The target is an ABC transporter domain-containing protein from bacteria.

Target sequence: MSTDTSTILQLENLVKYYGSGENLVRAVDHTSLAIERGKFTAIVGRSGSGKSTLLHLIGGLDRPDEGRVIIDGTDIFALKDDRLAQFRRKKIGFVFQDYNLIPSLNVWENIVLPLGLDGRKVDTAEITEILCKIGLEDKKNAMPNVLSGGQKQRTAIARALASKPAVILADEPTGNLDSQTEIEVISLLKNCVQEFGQTLVMITHDETIAQMADRIIEIEDGKIV

Starting nanobody, numbered sequentially along the chain: QVQLVESGGGLVQAGGSLRLSCAASGFTFIDAVWAWYRQAPGKEREWVAAITPGGLLTRYADSVKGRFTISRDNAKNTVYLQMNSLKPEDTAVYYCNVTLYDDGIKINEYWGQGTQVTVSA

Co-folded model of the target and the binder:
């Protein structure tokens, strides 16, 4: 069996349904997809198209009814729950619309928390470099309550980068930001993932943001179109 | 159901010491961030100290650094705040705070009811 090193993420006949009978929702309906390593892929679709469900399956946050998700050579749903959680911490960086920063920790502490939870050593020089690249080097001791929305999201991006994941998954990462700040944050995320050779998969309904991607994938009624 | 109960407050003379406790029930918080906050009458609530999972990092507000120590006892699901060299400006209701972190996906934040600390001149 050969390994395709140019593909970081492979979906094979992925199915996720909710409800039954007349109320059946086919949120993800026999979806197959391959995502190239080192590329920015945007997934677009209308509200209710299944794009958020798809991202949550890709991220191992929810288990599919059928099919497989293979990330960096690992069939993630063959893992038991404890191993899947370890895989997420090591291999997947999340950037959500809600920043999910710990209010009692400063910027630095929020960025390195996942490393500490996973028992990994913090390389101060690497974290400082990330802080510089996201434009928060003079804010490392700031608490979340004094940060702008853009600064909070930059902190969350740095947190995702610090774990050196195989893939970064972003779910409407600028939905709480004004349009000027949105462009700034997405441009920063794009530049960071390019510089670090990272793979980015982003859900967005914003056409301007989608056009910044290397590849656009449209989902309608749980299917790639 | 998660509950946090603070205890150990009271009246103490300046220069004295108190130890606050915050006991959690309904869930084990071994992988949580614990913090203490305080609120003096007519003032906004302010952060005092935090301790990360495993106790690896502790951090203190400048106003209490060197005088207060946060610690945790995982077997008792309890966090402590040892307060030494107390000053009248330390007078406040002290609140225990716990934040659960689920791999960046969401956070859940919990607060206790508070315990009064009064430091007389």
């Amino acid at each position: 069996m050969s390994t395709d090193t140019s593909t970081i993420l492979q979906l094979e006949n992925l199915v996720k349904y909710y409800g039954s009978g007349e109320n059946l929702v086919r949120a993800v309906d026999h979806t197959s997809l391959a995502i190239e390593r080192g590329k920015f892929t945007a997934i677009v679709g209308r509200s209710g198209s299944g794009k958020s469900t798809l991202l949550h399956l890709i991220g191992g946050l929810d288990r599919p009814d059928e099919g497989r998700v293979i990330i960096d050579g690992t069939d993630i749903f063959a893992l038991k729950d404890d191993r899947l959680a370890q895989f997420r911490r090591k291999k997947i960086g999340f950037v959500f619309q809600d920043y999910n920063l710990i209010p009692s920790l400063n910027v630095w502490e929020n960025i390195v928390l996942p490393l500490g939870l996973d028992g990994r050593k913090v390389d101060t020089a690497e974290i400082t470099e990330i802080l510089c690249k996201i434009g928060l080097e003079d804010k490392k001791n700031a608490m979340p309550n004094v940060l702008s929305g853009g600064q909070k999201q930059r902190t969350a991006i740095a947190r995702a980068l610090a774990s050196k994941p195989a893939v970064i998954l972003a779910d409407e990462p600028t939905g709480n930001l004004d349009s000027q700040t949105e462009i700034e944050v997405i441009s920063l995320l794009k530049n960071c993932v390019q510089e670090f050779g990272q793979t980015l998969v982003m859900i967005t309904h914003d056409e301007t943001i989608a056009q910044m991607a290397d590849r656009i994938i449209e989902i309608e009624d749980g299917k790639i179109v | 159901q998660v509950q946090l109960v603070e205890s150990g407050g009271g009246l103490v003379q300046a220069g004295g010491s108190l130890r606050l406790s915050c006991a959690a029930s309904g869930f084990t918080f071994i992988d949580a961030v614990w913090a203490w906050y305080r609120q003096a009458p007519g003032k906004e609530r302010e952060w005092v100290a935090a301790i990360t999972p495993g106790g690896l990092l502790t951090r203190y507000a400048d106003s209490v650094k060197g005088r207060f120590t946060i610690s945790r006892d995982n077997a008792k699901n309890t966090v402590y705040l040892q307060m030494n060299s107390l000053k009248p400006e330390d007078t406040a209701v002290y609140y225990c705070n716990v934040t659960l972190y689920d791999d960046g996906i969401k956070i859940n934040e919990y607060w206790g009811q508070g315990t009064q600390v009064t430091v007389s001149a």

Nothing here was measured: all structures and effects on binding are computed predictions.

Q: Is binding predicted to survive T to V at position 99 and G to D at position 104, both in the binder's CDR3?

A: Yes, essentially intact, and the starting design stays the best so far. Valine, close to threonine in size, still rests against target I102. The binder's G104 made a backbone hydrogen bond to target N100, whereas aspartate only grazes target R89, F94, F96 and P114. Binder D103 also slips off target R89, yet these losses carry no evident cost.

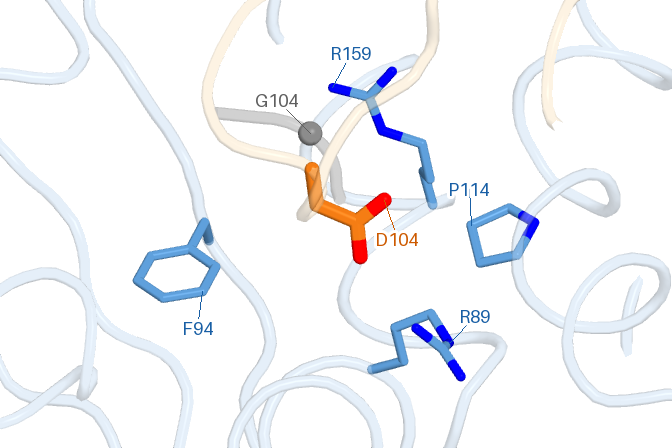
G to D at position 104 near target R89, F94, P114 and R159, with the old side chain gray, the new one orange and target residues blue. Throughout, dashed lines are the polar contacts of just the one model drawn; the discussion ignores those that don't recur across predictions.

Q: Is it true that the variant with A to H at position 50 and R to K at position 59, both in CDR2, is predicted to bind more poorly than the best design so far?

A: Yes, much more poorly, and the model cannot place it reliably. Binder A50 sat lightly beside target S104 and L105. Binder R59 formed a salt bridge with target E109, touched target N106 and hydrogen-bonded to the backbone of target S104. Lysine keeps the charge but offers fewer hydrogen bonds, and histidine may crowd the loop. Either could be responsible.

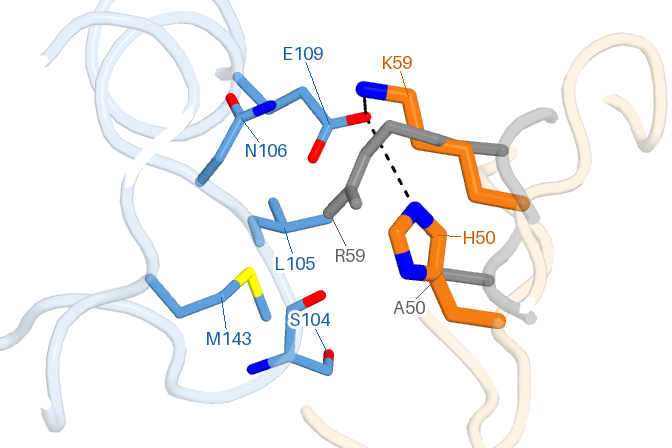
The substitutions at positions 50 and 59 near target S104, L105, N106 and E109.

Q: Take V to F at position 33 in CDR1, A to F at position 50 and K to Y at position 106 in CDR3. Is this variant predicted to be affinity-enhancing, affinity-reducing or neutral?

A: Strongly affinity-reducing in the prediction, with no dependable binding arrangement. Binder V33 nestled against the target's hydrophobic I102, L105 and L113, while binder A50 and K106 made only glancing contact. The rings may be too large for these spaces, though there are no new contacts to check this against.

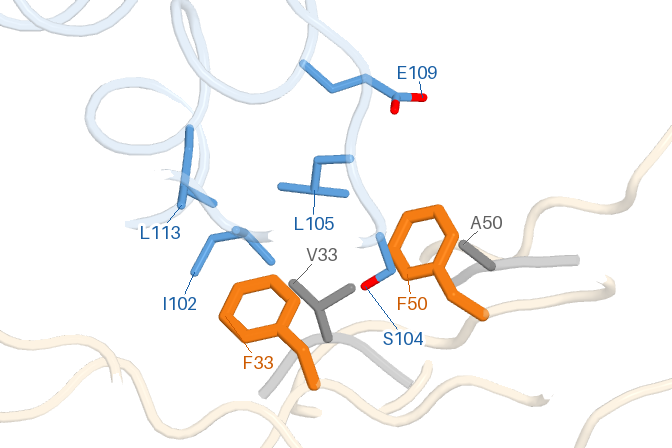
Phenylalanines at positions 33 and 50 near target I102, S104, L105 and L113.

Q: Compared with the best design so far, does predicted binding improve with A to Y at position 50, R to Q at position 59 and Y to S at position 101 in CDR3?

A: No, predicted binding declines. The binder's Y101 lay across target I102, L113, P114 and L117 and hydrogen-bonded to target R159; serine merely brushes I102. Binder Y50 and Q59 both hydrogen-bond to target E109, but the salt bridge is gone, and the binder's framework residue W47 leaves target S104 and M143. New contacts from binder T52 and L56 to the target helix around L113 apparently cannot compensate.

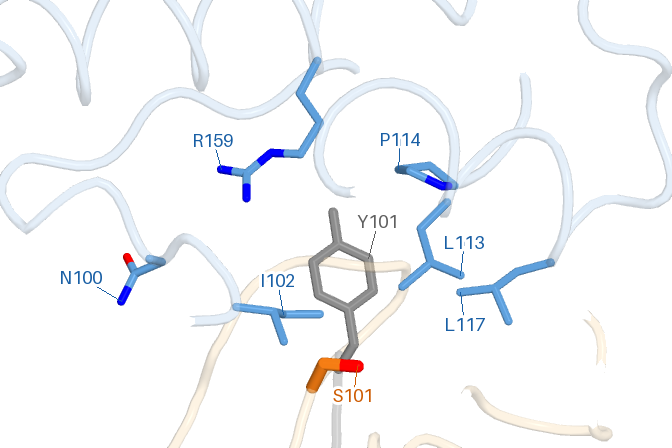
Y to S at position 101 near target I102, L113, P114, L117 and R159.

Q: Are D to F at position 31 in CDR1 and T to S at position 99 expected to make the binder stickier to the target?

A: No, it is predicted to be far less sticky, and its placement is uncertain. Binder D31 only skimmed target L117, and binder T99 leaned on target I102. Serine lacks a methyl group that threonine and valine both offer, and phenylalanine adds bulk at the edge of the site, but the old contacts do not explain so large a drop.

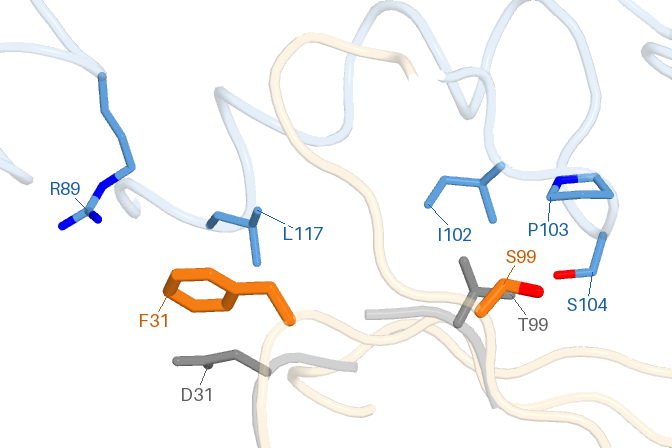
The substitutions at positions 31 and 99, laid onto the earlier design's pose, near target I102, P103 and L117.

Q: Does modelled binding hold up under T to V at position 52 in CDR2, R to G at position 59 and I to L at position 105 in CDR3?

A: No, modelled binding weakens sharply. Binder V52 sits more firmly against target L105 than threonine did, but glycine gives up everything R59 supplied. At binder position 105, leucine keeps target L61 while losing target F96 and the backbone hydrogen bond to target N100. Losses in both CDR2 and CDR3 plausibly add up.

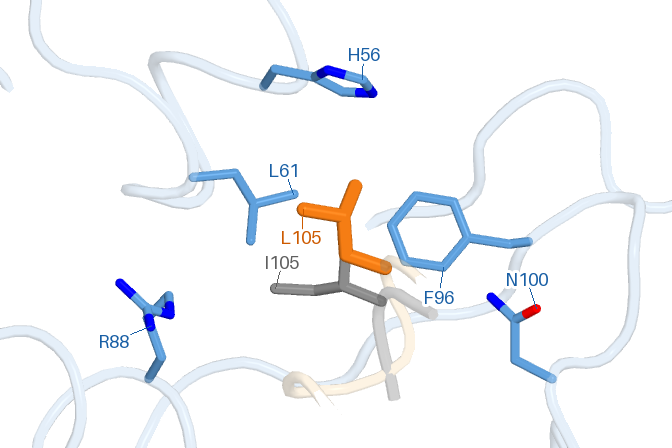
I to L at position 105 near target L61, F96 and N100.

Q: Would you agree that L to F at position 56 in CDR2, with D to N at position 103 in CDR3, lowers predicted affinity?

A: No, this variant is predicted to bind more strongly, and it becomes the best design so far. Binder L56 had no lasting contact, whereas phenylalanine reaches target L113 and G116, where glycine's lack of a side chain likely leaves room for a ring. Binder N103 trades the salt bridge with target R88 for a hydrogen bond to its backbone, stays against target R89 and adds target F94. Binder T52 also settles onto target L105.

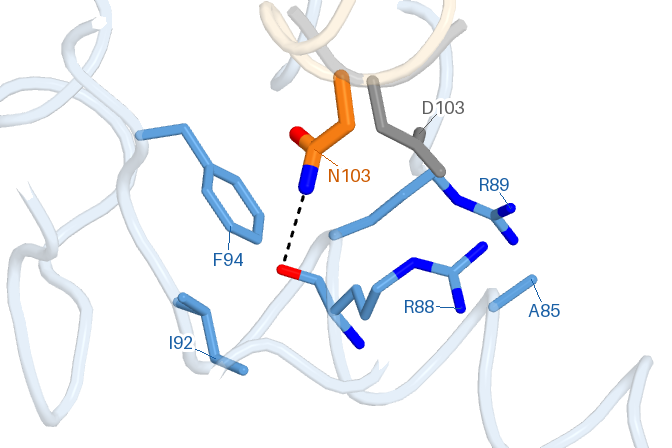
D to N at position 103 near target R88, R89 and F94.

Q: How would you classify the predicted effect on affinity of L to Q at position 57 in CDR2, R to Y at position 59 and I to V at position 107 in CDR3?

A: Affinity-reducing, by prediction. Binder L57 rested on target E109, and glutamine drifts away. Binder Y59 touches target L105 and E109 but cannot form a salt bridge. Binder V107 keeps target N100 and exchanges P103 for I102, while binder Y101 loses target P114 and R159. A looser hold on target E109 is one likely contributor.

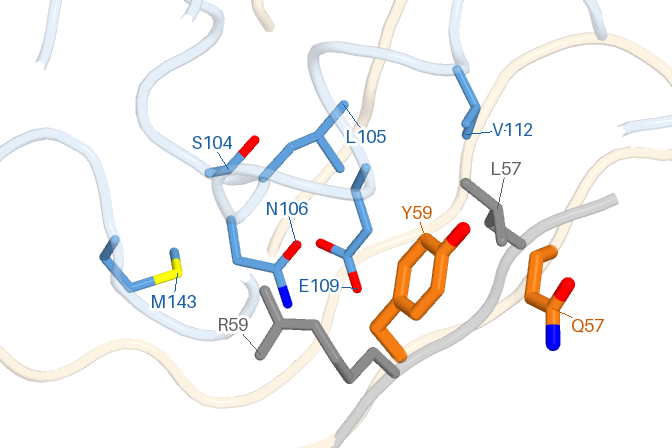
The substitutions at positions 57 and 59 near target L105, N106 and E109.

Q: Relative to the best design so far, is predicted binding improved by P to S at position 53 in CDR2 and N to D at position 103?

A: No, predicted binding is on a par, so neither is kept. Serine hardly reaches target L117, which binder P53 covered, but binder D31 and F56 take up that contact. Binder D103 regains the salt bridge with target R88 while losing its backbone, R89 and F94. Since restoring aspartate appears to cost little, F56 probably supplied much of the earlier gain.

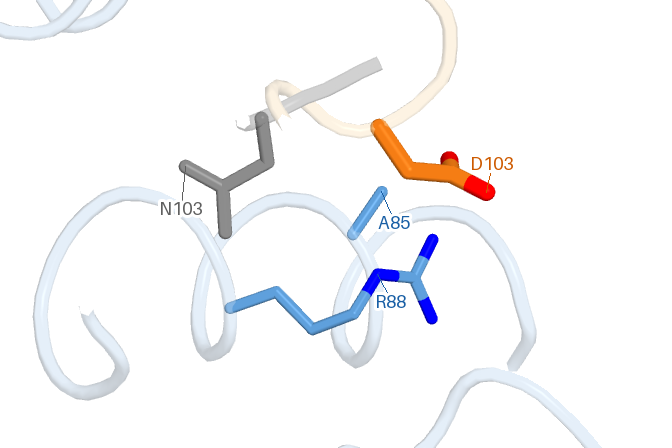
N to D at position 103 near target A85 and R88, with the old binder laid onto the new pose.

Q: Do K to I at position 106 and I to D at position 107 make the binder stickier in the model?

A: No, much less sticky in the model. Binder I106 gains contact with target N100 and I102, but aspartate abandons target N100 and P103, which binder I107 had covered. Binder I105 loses target F94 and its backbone hydrogen bond to target N100. A charge probably suits this largely nonpolar loop poorly, and a new salt bridge from binder D102 to target R88 does not rescue the variant.

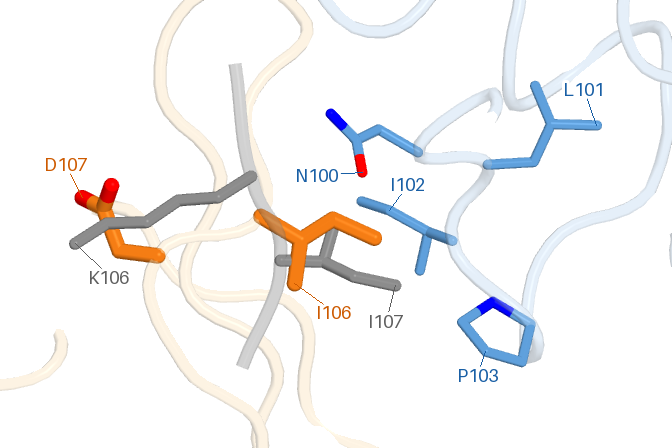
The substitutions at positions 106 and 107 beside target N100, L101, I102 and P103.

Q: Does predicted binding come through R to N at position 59, T to W at position 99 and I to M at position 105 intact?

A: No, it is predicted to weaken. Binder N59 reduces the salt bridge with target E109 to a hydrogen bond. Binder M105 keeps target L61 and F96 but loses F94 and the backbone bond to N100. Binder W99 spans target I102 and P103, perhaps displacing its neighbours, as binder I107 leaves P103 and binder Y101 leaves target P114 and R159.

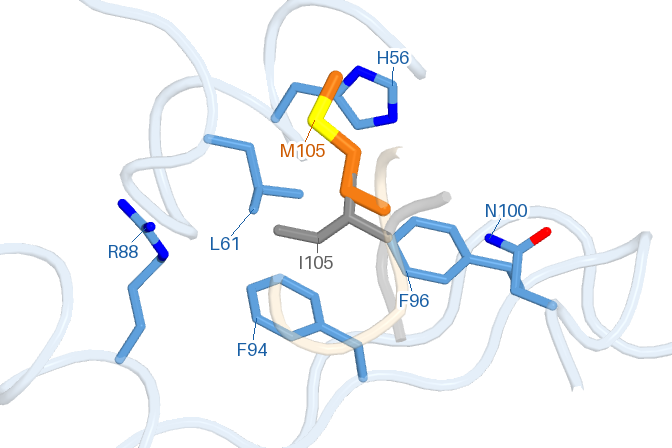
I to M at position 105 near target L61, F94, F96 and N100.

Q: Is it true that G to S at position 104 with I to R at position 107 gives poorer predicted binding than the best design so far?

A: Yes, far poorer in the prediction. Serine forfeits glycine's backbone hydrogen bond to target N100, although aspartate did so without evident harm. Binder R107 lies along target N100, I102 and P103 and bonds to the backbone of target L101. However, binder Y37 loses target S104 and binder W47 loses its hydrogen bond there, suggesting that the framework has shifted.

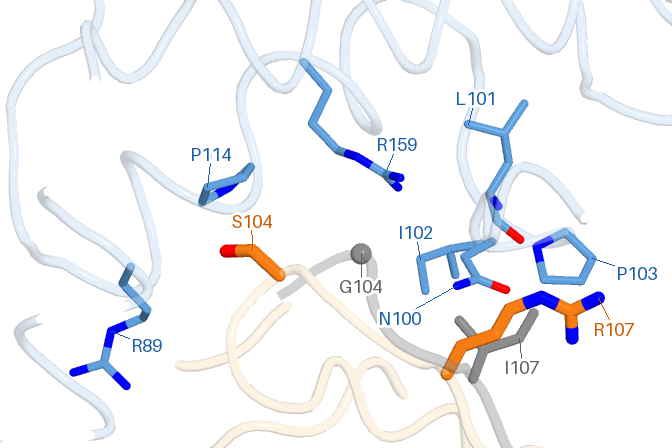
The substitutions at positions 104 and 107 near target N100, L101, I102 and P103.

Q: Is a variant with L to I at position 57, N to Y at position 103 and I to P at position 107 computed to enhance affinity, reduce it or leave it unchanged?

A: It is computed to enhance affinity and becomes the best design so far. Binder Y103 keeps target R89 and F94, extends to G93, P114 and R159, and hydrogen-bonds with R88 and the backbone of F94. Binder I57 stays on target E109, and binder P107 meets target N100 and I102, possibly stiffening CDR3. Binder D102 gains a salt bridge with target R88, while binder Y101 gives up target P114 and R159. Tyrosine's reach is an appealing explanation, but no variant isolates it.

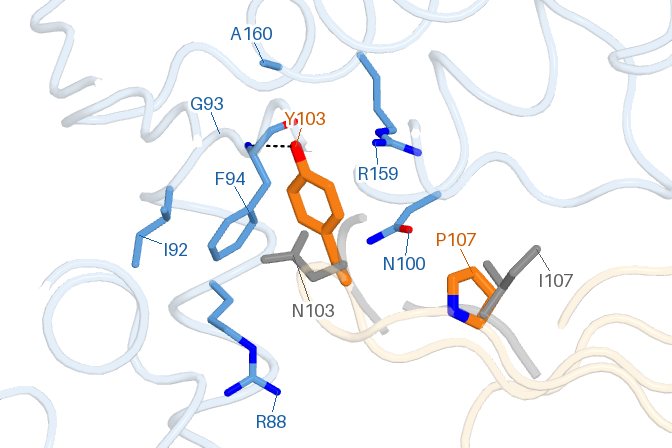
The substitutions at positions 103 and 107 near target R88, G93, F94, N100 and R159.

Q: Against the best design so far, does modelled binding improve with F to V at position 56 and R to S at position 59?

A: No, modelled binding declines. Valine falls short of target L113 and G116, which binder F56 reached. Serine offers target E109 a hydrogen bond in place of arginine's salt bridge. Both side chains are probably too short for these roles.

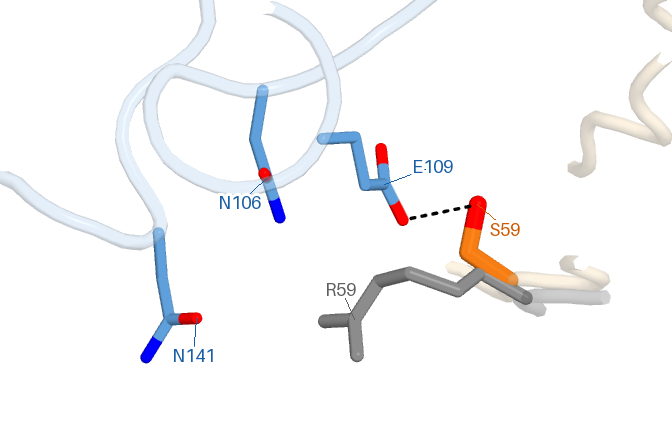
R to S at position 59 near target N106, E109 and N141.

Q: Are P to E at position 53 and D to E at position 102 in CDR3 predicted to make the binder stickier?

A: No, it is predicted to be about equally sticky, and neither is kept. Binder E102 preserves the salt bridge with target R88, so either acid seems to serve. Binder E53 loses proline's contact with target L117, which again looks dispensable.

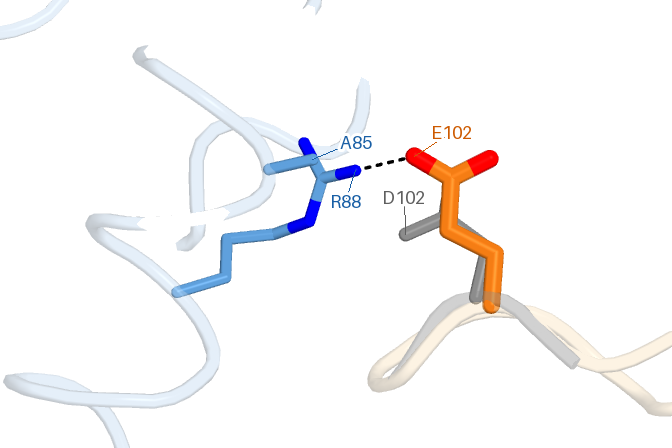
D to E at position 102 near target A85 and R88.

Q: Is binding expected to withstand F to P at position 56, T to F at position 99 and D to G at position 102?

A: No, it is expected to weaken greatly. Proline loses target L113 and G116, and glycine loses the salt bridge with target R88. Binder F99 adds target P103 to I102, but binder Y37 leaves target S104 and binder W47 loses its hydrogen bond there. As with tryptophan, a large ring at position 99 may disturb the fit.

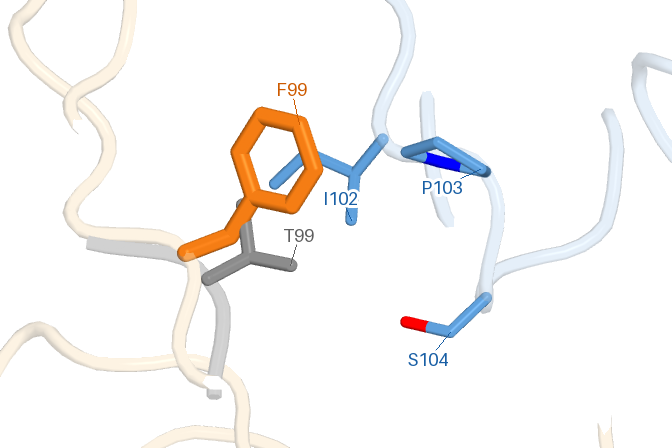
T to F at position 99 near target I102, P103 and S104.

The best design overall carries L to F at position 56, L to I at position 57, D to Y at position 103 and I to P at position 107. It is predicted to bind better than the starting design, with a confidently modelled interface.

Final sequence: QVQLVESGGGLVQAGGSLRLSCAASGFTFIDAVWAWYRQAPGKEREWVAAITPGGFITRYADSVKGRFTISRDNAKNTVYLQMNSLKPEDTAVYYCNVTLYDYGIKPNEYWGQGTQVTVSA

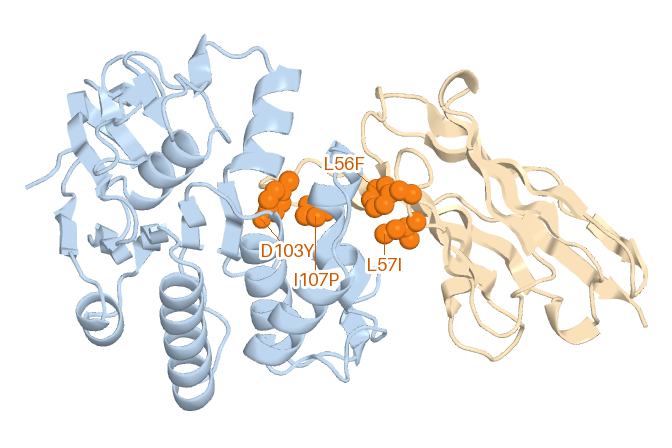
The whole final complex, with the target pale blue, the binder pale orange and side chains that differ from the start as orange spheres.

Q: What do the predictions favor in a binder for this target?

A: They favor nonpolar coverage of target I102, L105, L113 and L117, here from binder V33, T52, F56 and Y101, with framework Y37 and W47 against target S104. Aromatic rings suit position 56, beside target L113 and G116, and position 103, where tyrosine reaches target F94, P114 and R159. Charges pair up on either side: arginine at binder position 59 with target E109, and aspartate or glutamate at position 102 with target R88. A compact threonine or valine fits position 99, isoleucine or proline fits position 107, and position 53 is forgiving.

The predictions argue against replacing binder R59 or I105, shrinking F56 or Y101, adding bulk at positions 33, 50 or 99, and putting a charge at position 107. Every variant combined substitutions, so these preferences for single positions remain inferences.